The target is a DUF6377 domain-containing protein from Duncaniella, possibly a single domain of it: FMDEQRDKFDEIFDETFLAIYPGFITGLNHLLLPDKQIVLSSPNVLSTELRVLAFMRLGVDDTARIARFLGVSTNTIYTYRNKFRNMAVERETFDSDVMQIGVMK

The starting binder is an antibody Fv, numbered sequentially along each chain: VH: EVQLVESGGGLVKPGGSLKLSCAASGFTFSIDWMSWVRQTPEKRLEWVAMIYPRKDVKYYPDSVKGRFTISRDNAKNTLYLQMSSLRSEDTAMYYCARELNYEGAEYWGQGTLVTVSS VL: DIQMTQSPASQSASLGESVTITCLASQTISNELAWYQQKPGKSPQLLIYAASYLVDGVPSRFSGSGSGTKFSFKISSLQAEDFVSYYCQQEAKYPYTFGGGTKLEIK

Folding the sequences together gives this model.
């Protein structure tokens, strides 16, 4: 029951987010090293790791808030963000660069 | 407005070298991904080089790797493509393009023609 | 490299008709496909990104659909200016490969 409600919330979140930012994965891949490119296995389905970045793009940078939304520990959020920073061309600006995906045309 | 203007194309013999330039204006050049795309006489499009912003990270397909070098001069807002060991199959119209951070290449120059012939 | 198979290579149609162009990818590219229009003597112009999202200013008669490996591009109610060439491009993995193109000719 709780797992079904979690899955439904995630589905709604992913669909809504990707409707607002349909190029989010392309923009993210531009921030990542050429050998670290991400392809979603299913359209409009984000991994939990990618949802962390999606919340950052929406302006939610507070680790505790992201952890509550995703139903994981704050240590898990820190681990996921650090993983992506290690995949980035520019580690030091990665977090702010994610927040800018799709801002400049 | 965004403008991209290529130059430096011309006729060159096989084995020769040529350097293309792309003058950019109307956007913050240093933070954008820039690429070169060529179009052959058969109208095939081939992506041939990309350079990341702020870092000297570059990518090339196998068809040009080792022969072409993309570079940029952010102070001059200019993108370059150094071509060496040119072959007849490198004959094409060469475009520079601005890659947006969440879309494809929305802005292209008019192209500069490179002809590799004896 | 991801191969993009675009069909048909050419298509004849009349003003006001609709046409559909297809691109097949050799492996999944999710929704990371762009469609370009190229007029004679001009550079390509981006029409659609992320498989189905129109670039600002592109007329609504253009549309895209698909995900995974099969993608379609449709022009409804063809106008005289639409009888030009069209290309798909995947942006999932370097090198970003193009389809072979479709030349649309007026009947």
């Amino acid at each position: 029951f709780m797992d079904e409600q979690r899955d439904k919330f995630d589905e709604i979140f992913d669909e809504t987010f990707l409707a607002i930012y349909p190029g989010f994965i392309t923009g993210l891949n531009h921030l990542l090293l050429p050998d670290k490119q991400i392809v979603l296995s299913s359209p409009n389905v984000l991994s939990t790791e990618l949802r962390v970045l999606a919340f950052m793009r929406l302006g939610v940078d507070d680790t505790a808030r992201i952890a509550r939304f995703l139903g994981v520990s704050t240590n898990t959020i820190y681990t996921y963000r650090n993983k992506f920073r290690n995949m980035a061309v520019e580690r030091e600006t990665f977090d702010s660069d994610v927040m800018q995906i799709g801002v400049m045309k | 407005e965004v403008q991209l203007v290529e130059s430096g194309g011309g006729l060159v013999k096989p084995g020769g070298s040529l350097k293309l330039s792309c003058a950019a204006s109307g956007f913050t050049f240093s933070i954008d991904w820039m690429s070169w795309v060529r179009q052959t006489p058969e109208k095939r499009l081939e992506w041939v080089a990309m350079i990341y912003p702020r870092k000297d990270v570059k990518y090339y397909p196998d068809s040009v790797k080792g022969r072409f070098t993309i570079s940029r001069d952010n102070a001059k807002n200019t993108l370059y493509l150094q071509m060496s060991s040119l072959r007849s199959e490198d004959t094409a119209m060469y475009y520079c393009a601005r890659e947006l951070n969440y879309e494809g290449a929305e802005y292209w120059g008019q192209g500069t023609l490179v002809t590799v012939s004896s | 490299d991801i191969q993009m198979t675009q069909s048909p290579a050419s298509q004849s149609a009349s003003l006001g008709e609709s046409v559909t162009i297809t691109c097949l990818a050799s492996q999944t590219i999710s929704n990371e496909l762009a469609w370009y229009q190229q007029k004679p003597g001009k550079s390509p112009q981006l029409l659609i990104y992320a498989a189905s999202y129109l670039v600002d200013g592109v007329p609504s008669r253009f549309s895209g659909s698909g995900s995974g490996t099969k993608f379609s591009f449709k022009i409804s109610s063809l106008q005289a200016e639409d009888f030009v060439s069209y290309y798909c491009q995947q942006e999932a993995k370097y090198p970003y490969t193009f389809g072979g193109g479709t030349k649309l000719e007026i009947k």

The site combines helices and loops. The heavy chain meets target G23, H30, L31, P34, V89, E90, I101 and G102, while the light chain meets target P22, T26, P34, Q37, L40 and P43. All structures and outcomes here come from predicted complexes, not from measurements. Each design is compared with the parent sequence, the best one up to that point.

What happens if we pair heavy-chain Y52→H with heavy-chain Y102→F? The design ranks worse, and the model cannot place it reliably. Heavy-chain Y52 starts out hydrogen-bonded to the backbone of target L32 and resting on target P34 and V89, while heavy-chain Y102 lies over target G23, I101 and G102. The shorter histidine may miss that bond, but we cannot separate its effect from the phenylalanine's.

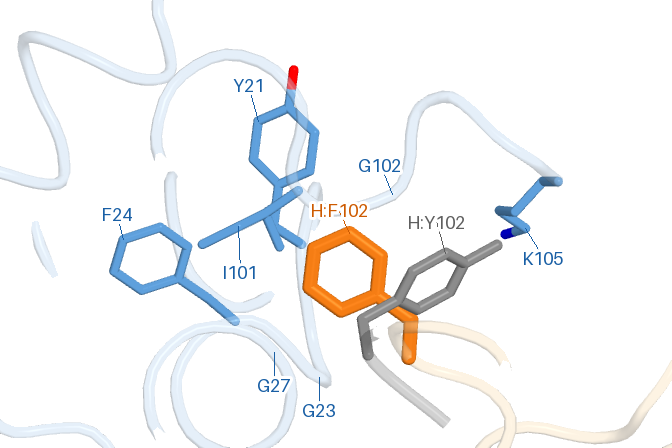
Heavy-chain Y102→F near target G23, I101 and G102, with the old side chain gray, the new one orange and target residues blue. In every panel, a dashed line is a polar contact in that particular model; only those that persist from model to model count as bonds in the text.

What does light-chain A50→V do? Predicted binding is greatly improved. Alanine and valine both touch target P22, but valine's branched hydrocarbon plausibly fits the proline ring more snugly. Light-chain N31 also gains contact with target P43. This becomes the parent sequence.

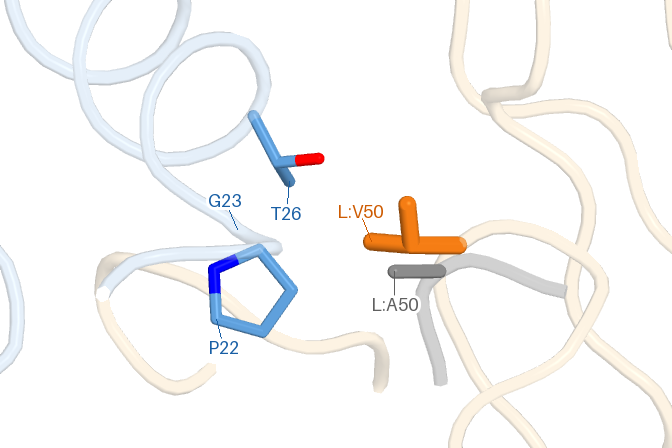
Light-chain A50→V beside target P22, G23 and T26.

How about light-chain S30→M, V50→F and Y94→L together? This is a far poorer predicted binder. In the parent sequence, light-chain S30 touches target L40, V50 touches target P22, and Y94 touches target P34 and Q37. Phenylalanine may be too large where valine fits, but with three mutations and no dependable structure, that remains a guess.

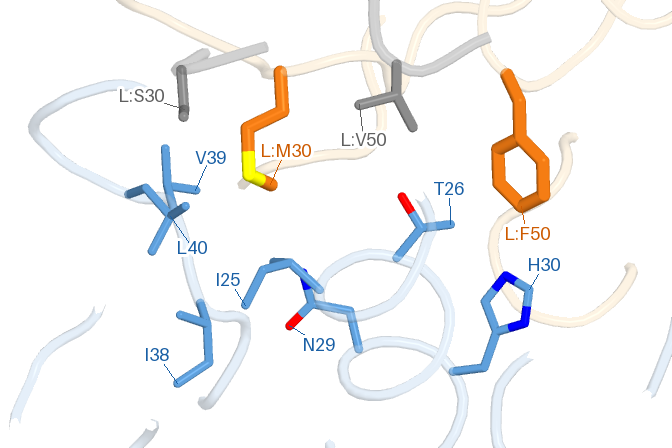
Light-chain S30→M and V50→F with target I25, T26, V39 and L40.

Suppose we combine heavy-chain N101→L and light-chain A92→G: what follows? The modelled interface deteriorates. Leucine keeps the backbone hydrogen bonds to target G27 and H30 and adds packing on both, as well as on target L31 and I101. However, it cannot make asparagine's side-chain bond to the backbone of target G102. That may be a poor trade, or the glycine, which like alanine only grazes target Q37 and V39, may loosen its loop.

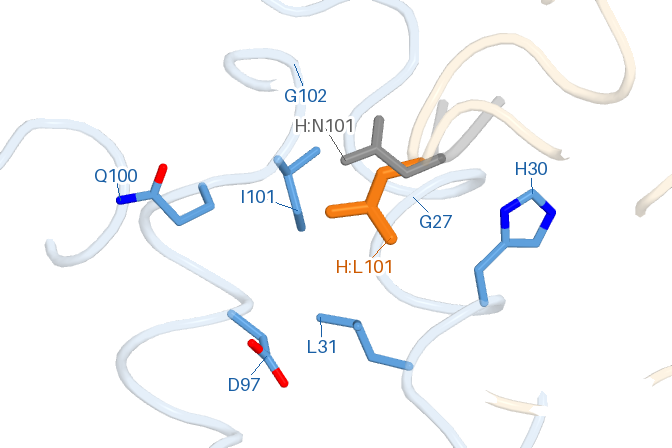
Heavy-chain N101→L among target G27, H30, L31, I101 and G102.

What should we expect from heavy-chain L100→S with light-chain Y49→F? The design is more likely to bind, by the model. Serine gives up leucine's contact with target K105 but keeps the backbone bond to target H30. Phenylalanine settles against target P22, which the tyrosine only brushes, and heavy-chain Y102 now reaches that proline too. Closer packing there may outweigh the loss of heavy-chain N101's backbone bond to target G27. Both mutations enter the parent sequence.

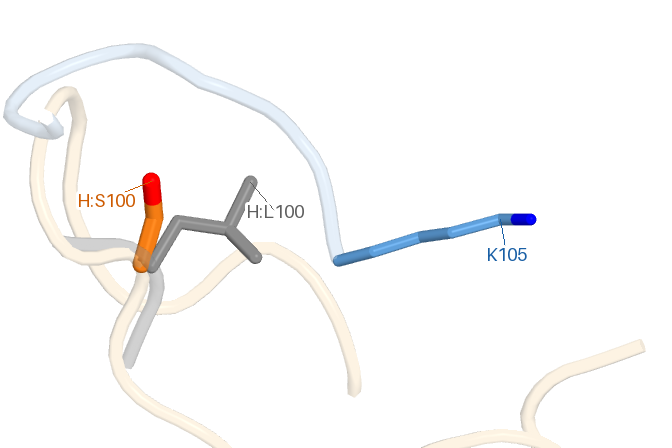
Heavy-chain L100→S with target K105.

Where do heavy-chain I31→R and S100→T, plus light-chain A92→F, take us? Predicted binding is sharply reduced. Beforehand, heavy-chain S100 bonds through its backbone to target H30, heavy-chain I31 skims target K105, and light-chain A92 skims target Q37 and V39. Arginine near a lysine could be repelled, but the new complex is too uncertain to show a cause.

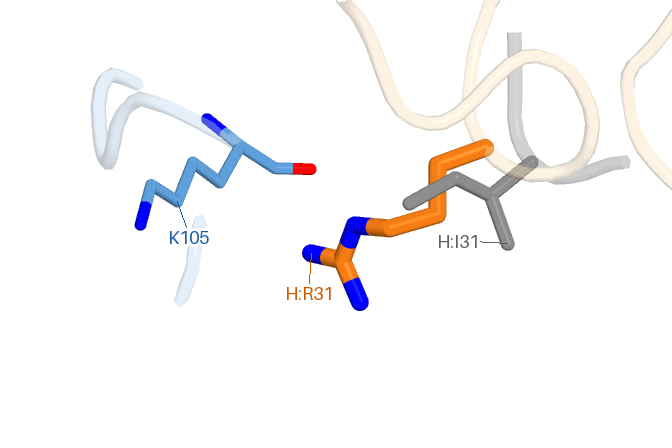
Heavy-chain I31→R near target K105, laid onto the parent sequence's pose.

How does the interface respond to heavy-chain W33→M and Y52→W? Predicted binding is essentially unchanged, and the parent sequence stays. Methionine still touches target H30 but loses tryptophan's bond to that residue's backbone and its contact with target L31. The new heavy-chain W52 keeps target P34 and V89 covered and bonds to the backbone of target H30 instead of L32, so one mutation may compensate for the other.

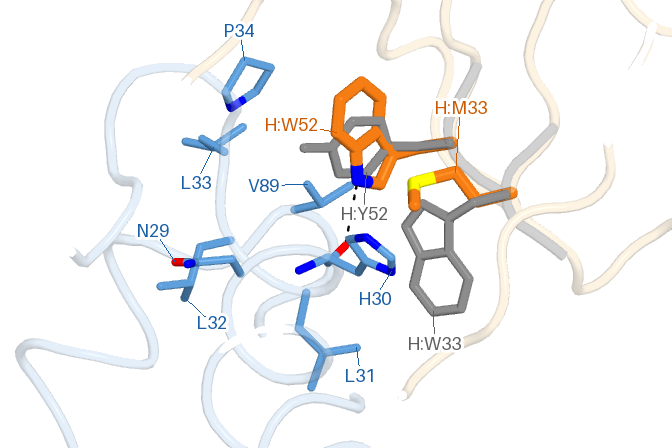
Heavy-chain W33→M and Y52→W with target H30, L31, L32, P34 and V89.

And light-chain Y53→L on its own? It ranks far worse. Leucine, like tyrosine, touches target P22, but light-chain F49 loses its contact with that proline. Hydrogen bonds from heavy-chain Y102 to target G23 and from light-chain S30 to target L40 also disappear. The flat ring seems to support the surrounding arrangement in a way leucine cannot.

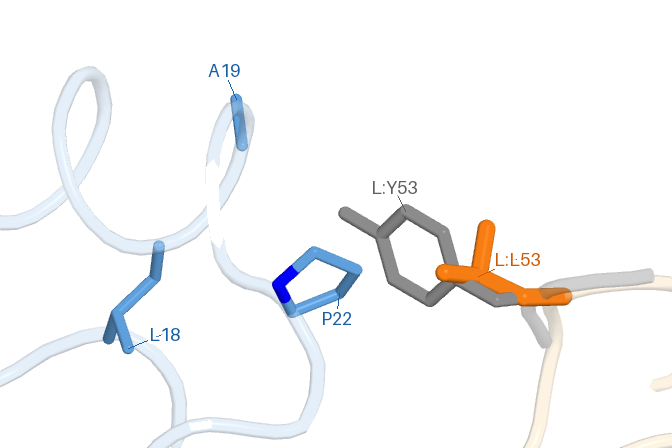
Light-chain Y53→L beside target L18, A19 and P22.

What comes of light-chain N31→K, E32→Q and E91→D? The modelled interface improves, and all three join the parent sequence. Lysine keeps asparagine's contact with target P43. Glutamine retains the hydrogen bond to target T26, though not the packing, and light-chain residue 91 still hardly reaches that threonine. Light-chain S30 loses its bond to target L40, so the contacts do not explain the gain. A less negative surface may help.

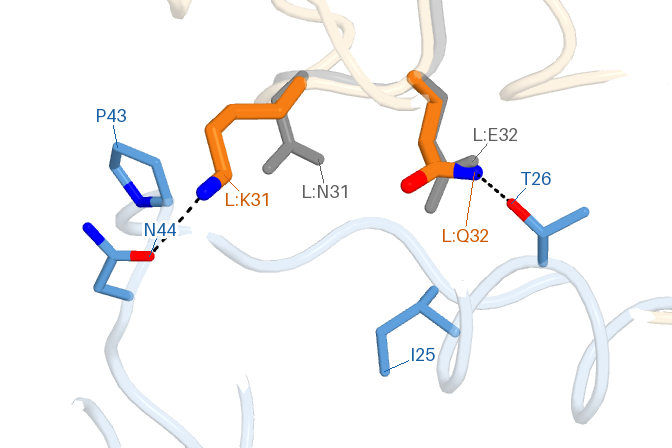
Light-chain N31→K and E32→Q with target I25, T26, P43 and N44.

What if heavy-chain S100→I and Y102→R accompany light-chain Y94→L? The design is much less likely to bind, by the model. Heavy-chain Y102 spans target Y21, P22, G23, I101 and G102 and bonds to the G23 backbone, whereas arginine touches only target M104. Isoleucine loses the backbone bond to target H30, and leucine keeps target P34 but drops Q37. Losing the tyrosine's broad contact is a likely contributor.

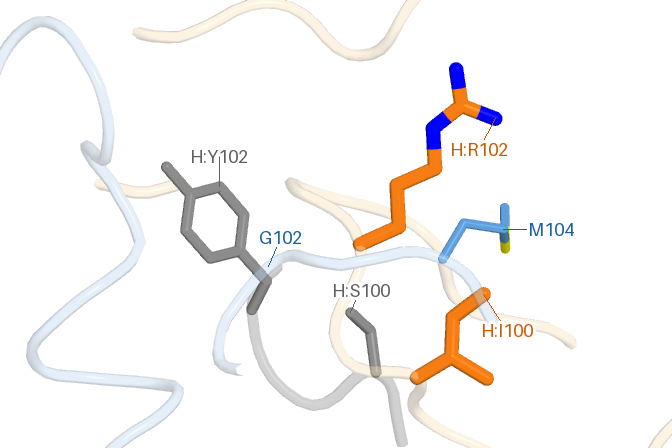
Heavy-chain S100→I and Y102→R near target G102 and M104, with the old binder laid onto the new pose.

How do heavy-chain Y102→M and light-chain A92→M and Y94→S fare? The modelled interface deteriorates badly. Heavy-chain M102 preserves much of the tyrosine's packing but lacks its contact with target P22 and its bond to target G23. Light-chain M92 closes on target V39, while S94 scarcely reaches target P34 and Q37. Heavy-chain Y52 also lets go of target L32 and P34. Removing rings beside both prolines may explain the decline.

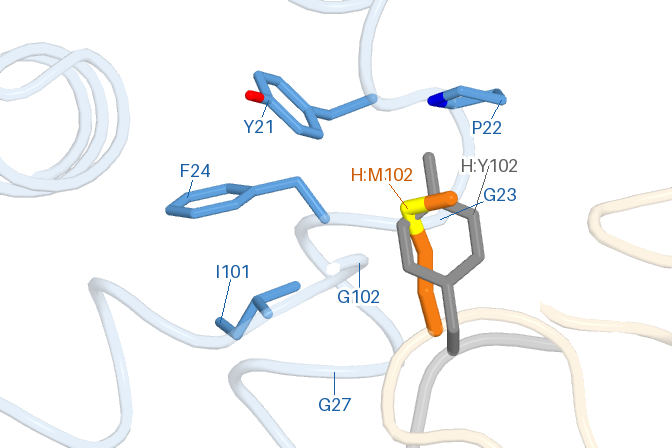
Heavy-chain Y102→M among target Y21, P22, G23, I101 and G102.

What is the effect of heavy-chain E103→G? Predicted binding is reduced. Both residues make only glancing contact with target T26, yet heavy-chain S100 loses its bond to target H30, and heavy-chain Y102 leaves target Y21 and P22. Glycine's flexibility may unsettle the loop that carries them.

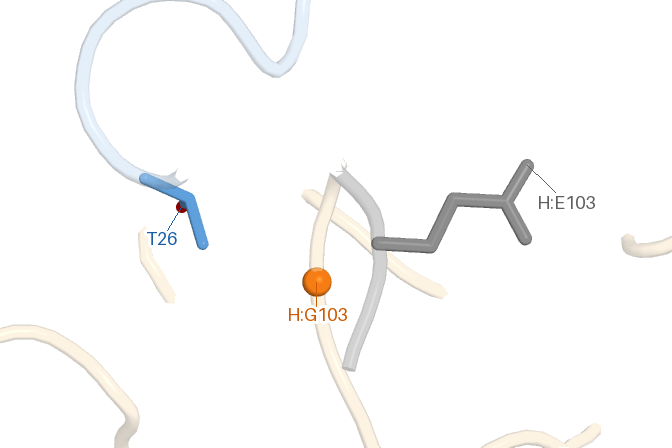
Heavy-chain E103→G near target T26.

How would you place light-chain S30→L with light-chain K93→S? The pair makes a much poorer predicted binder. Leucine extends serine's contact with target L40 to S42 and P43, while light-chain residue 93 loses its faint touch on target V39. Across the interface, heavy-chain W33 loses target L31 and heavy-chain Y52 loses target L32 and P34. Extra bulk at one edge may shift the whole antibody, though neither mutation is tested alone.

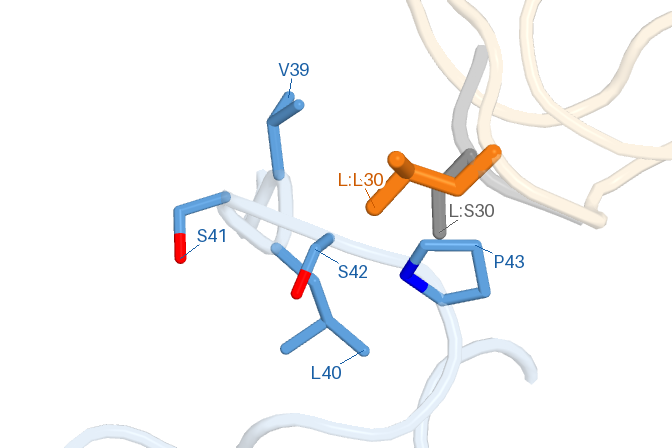
Light-chain S30→L beside target L40, S42 and P43.

What about heavy-chain R98→Y? It ranks worse. Neither residue consistently touches the target, so the effect is presumably indirect, perhaps through loop shape. Heavy-chain Y52 exchanges target L32 and P34 for target E90, and heavy-chain W33 loses target L31.

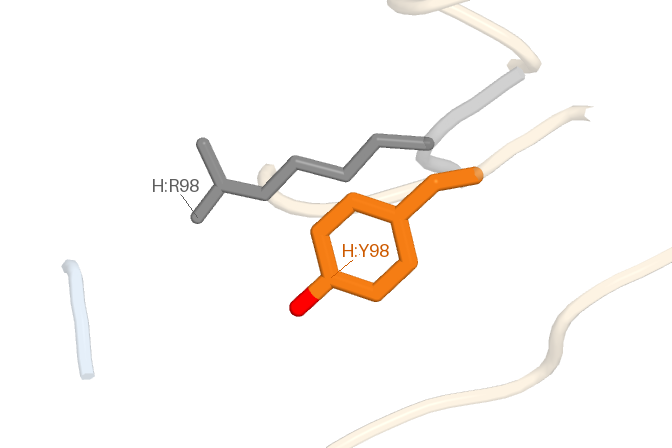
Heavy-chain R98→Y, with no target residue close enough to draw.

What do light-chain S30→F, K31→W and A92→H give us? Predicted binding is greatly reduced, and no trustworthy arrangement emerges. In the parent sequence, light-chain S30 and K31 rest on target L40 and P43 respectively, and light-chain A92 brushes target N29, Q37 and V39. Three rings may overcrowd this edge.

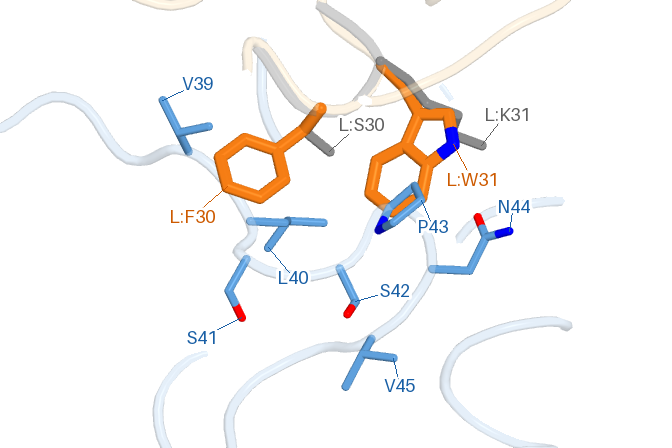
Light-chain S30→F and K31→W near target L40, S42 and P43, laid onto the parent sequence's pose.

The best design overall carries heavy-chain L100→S and light-chain N31→K, E32→Q, Y49→F, A50→V and E91→D. It ranks far better than the start, and its interface is predicted with confidence.

Its sequence is: VH: EVQLVESGGGLVKPGGSLKLSCAASGFTFSIDWMSWVRQTPEKRLEWVAMIYPRKDVKYYPDSVKGRFTISRDNAKNTLYLQMSSLRSEDTAMYYCARESNYEGAEYWGQGTLVTVSS VL: DIQMTQSPASQSASLGESVTITCLASQTISKQLAWYQQKPGKSPQLLIFVASYLVDGVPSRFSGSGSGTKFSFKISSLQAEDFVSYYCQQDAKYPYTFGGGTKLEIK

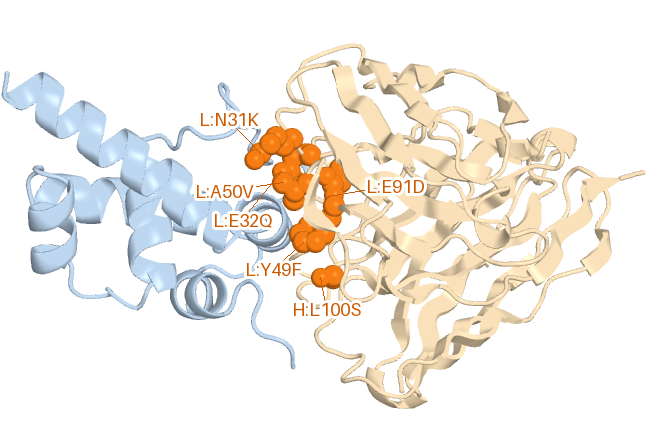
The final complex, with the target pale blue, the binder pale orange and side chains that differ from the start as orange spheres.

So what does this target want? The predictions favor a close nonpolar fit around target P22, supplied by light-chain F49, V50 and Y53. The evidence is cleanest for valine over alanine at 50 and tyrosine over leucine at 53. Next to them, they favor heavy-chain Y102, whose ring spreads across the surface while it bonds to target G23, although its replacements all come with other mutations.

Around target H30 to P34, the predictions favor aromatic hydrogen-bond donors at heavy-chain 33 and 52, with the methionine and tryptophan pairing an even alternative, and tyrosine at light-chain 94. Polar residues complete the preferred surface: serine at heavy-chain 100 and light-chain 30, lysine at light-chain 31, and glutamine at light-chain 32 for target T26.

The predictions argue against combinations that add bulk at light-chain 30 or 92 or strip out the contacting tyrosine rings. They also disfavor glycine at heavy-chain 103 and tyrosine at heavy-chain 98, positions that make little or no contact themselves but may hold the contacting residues in place.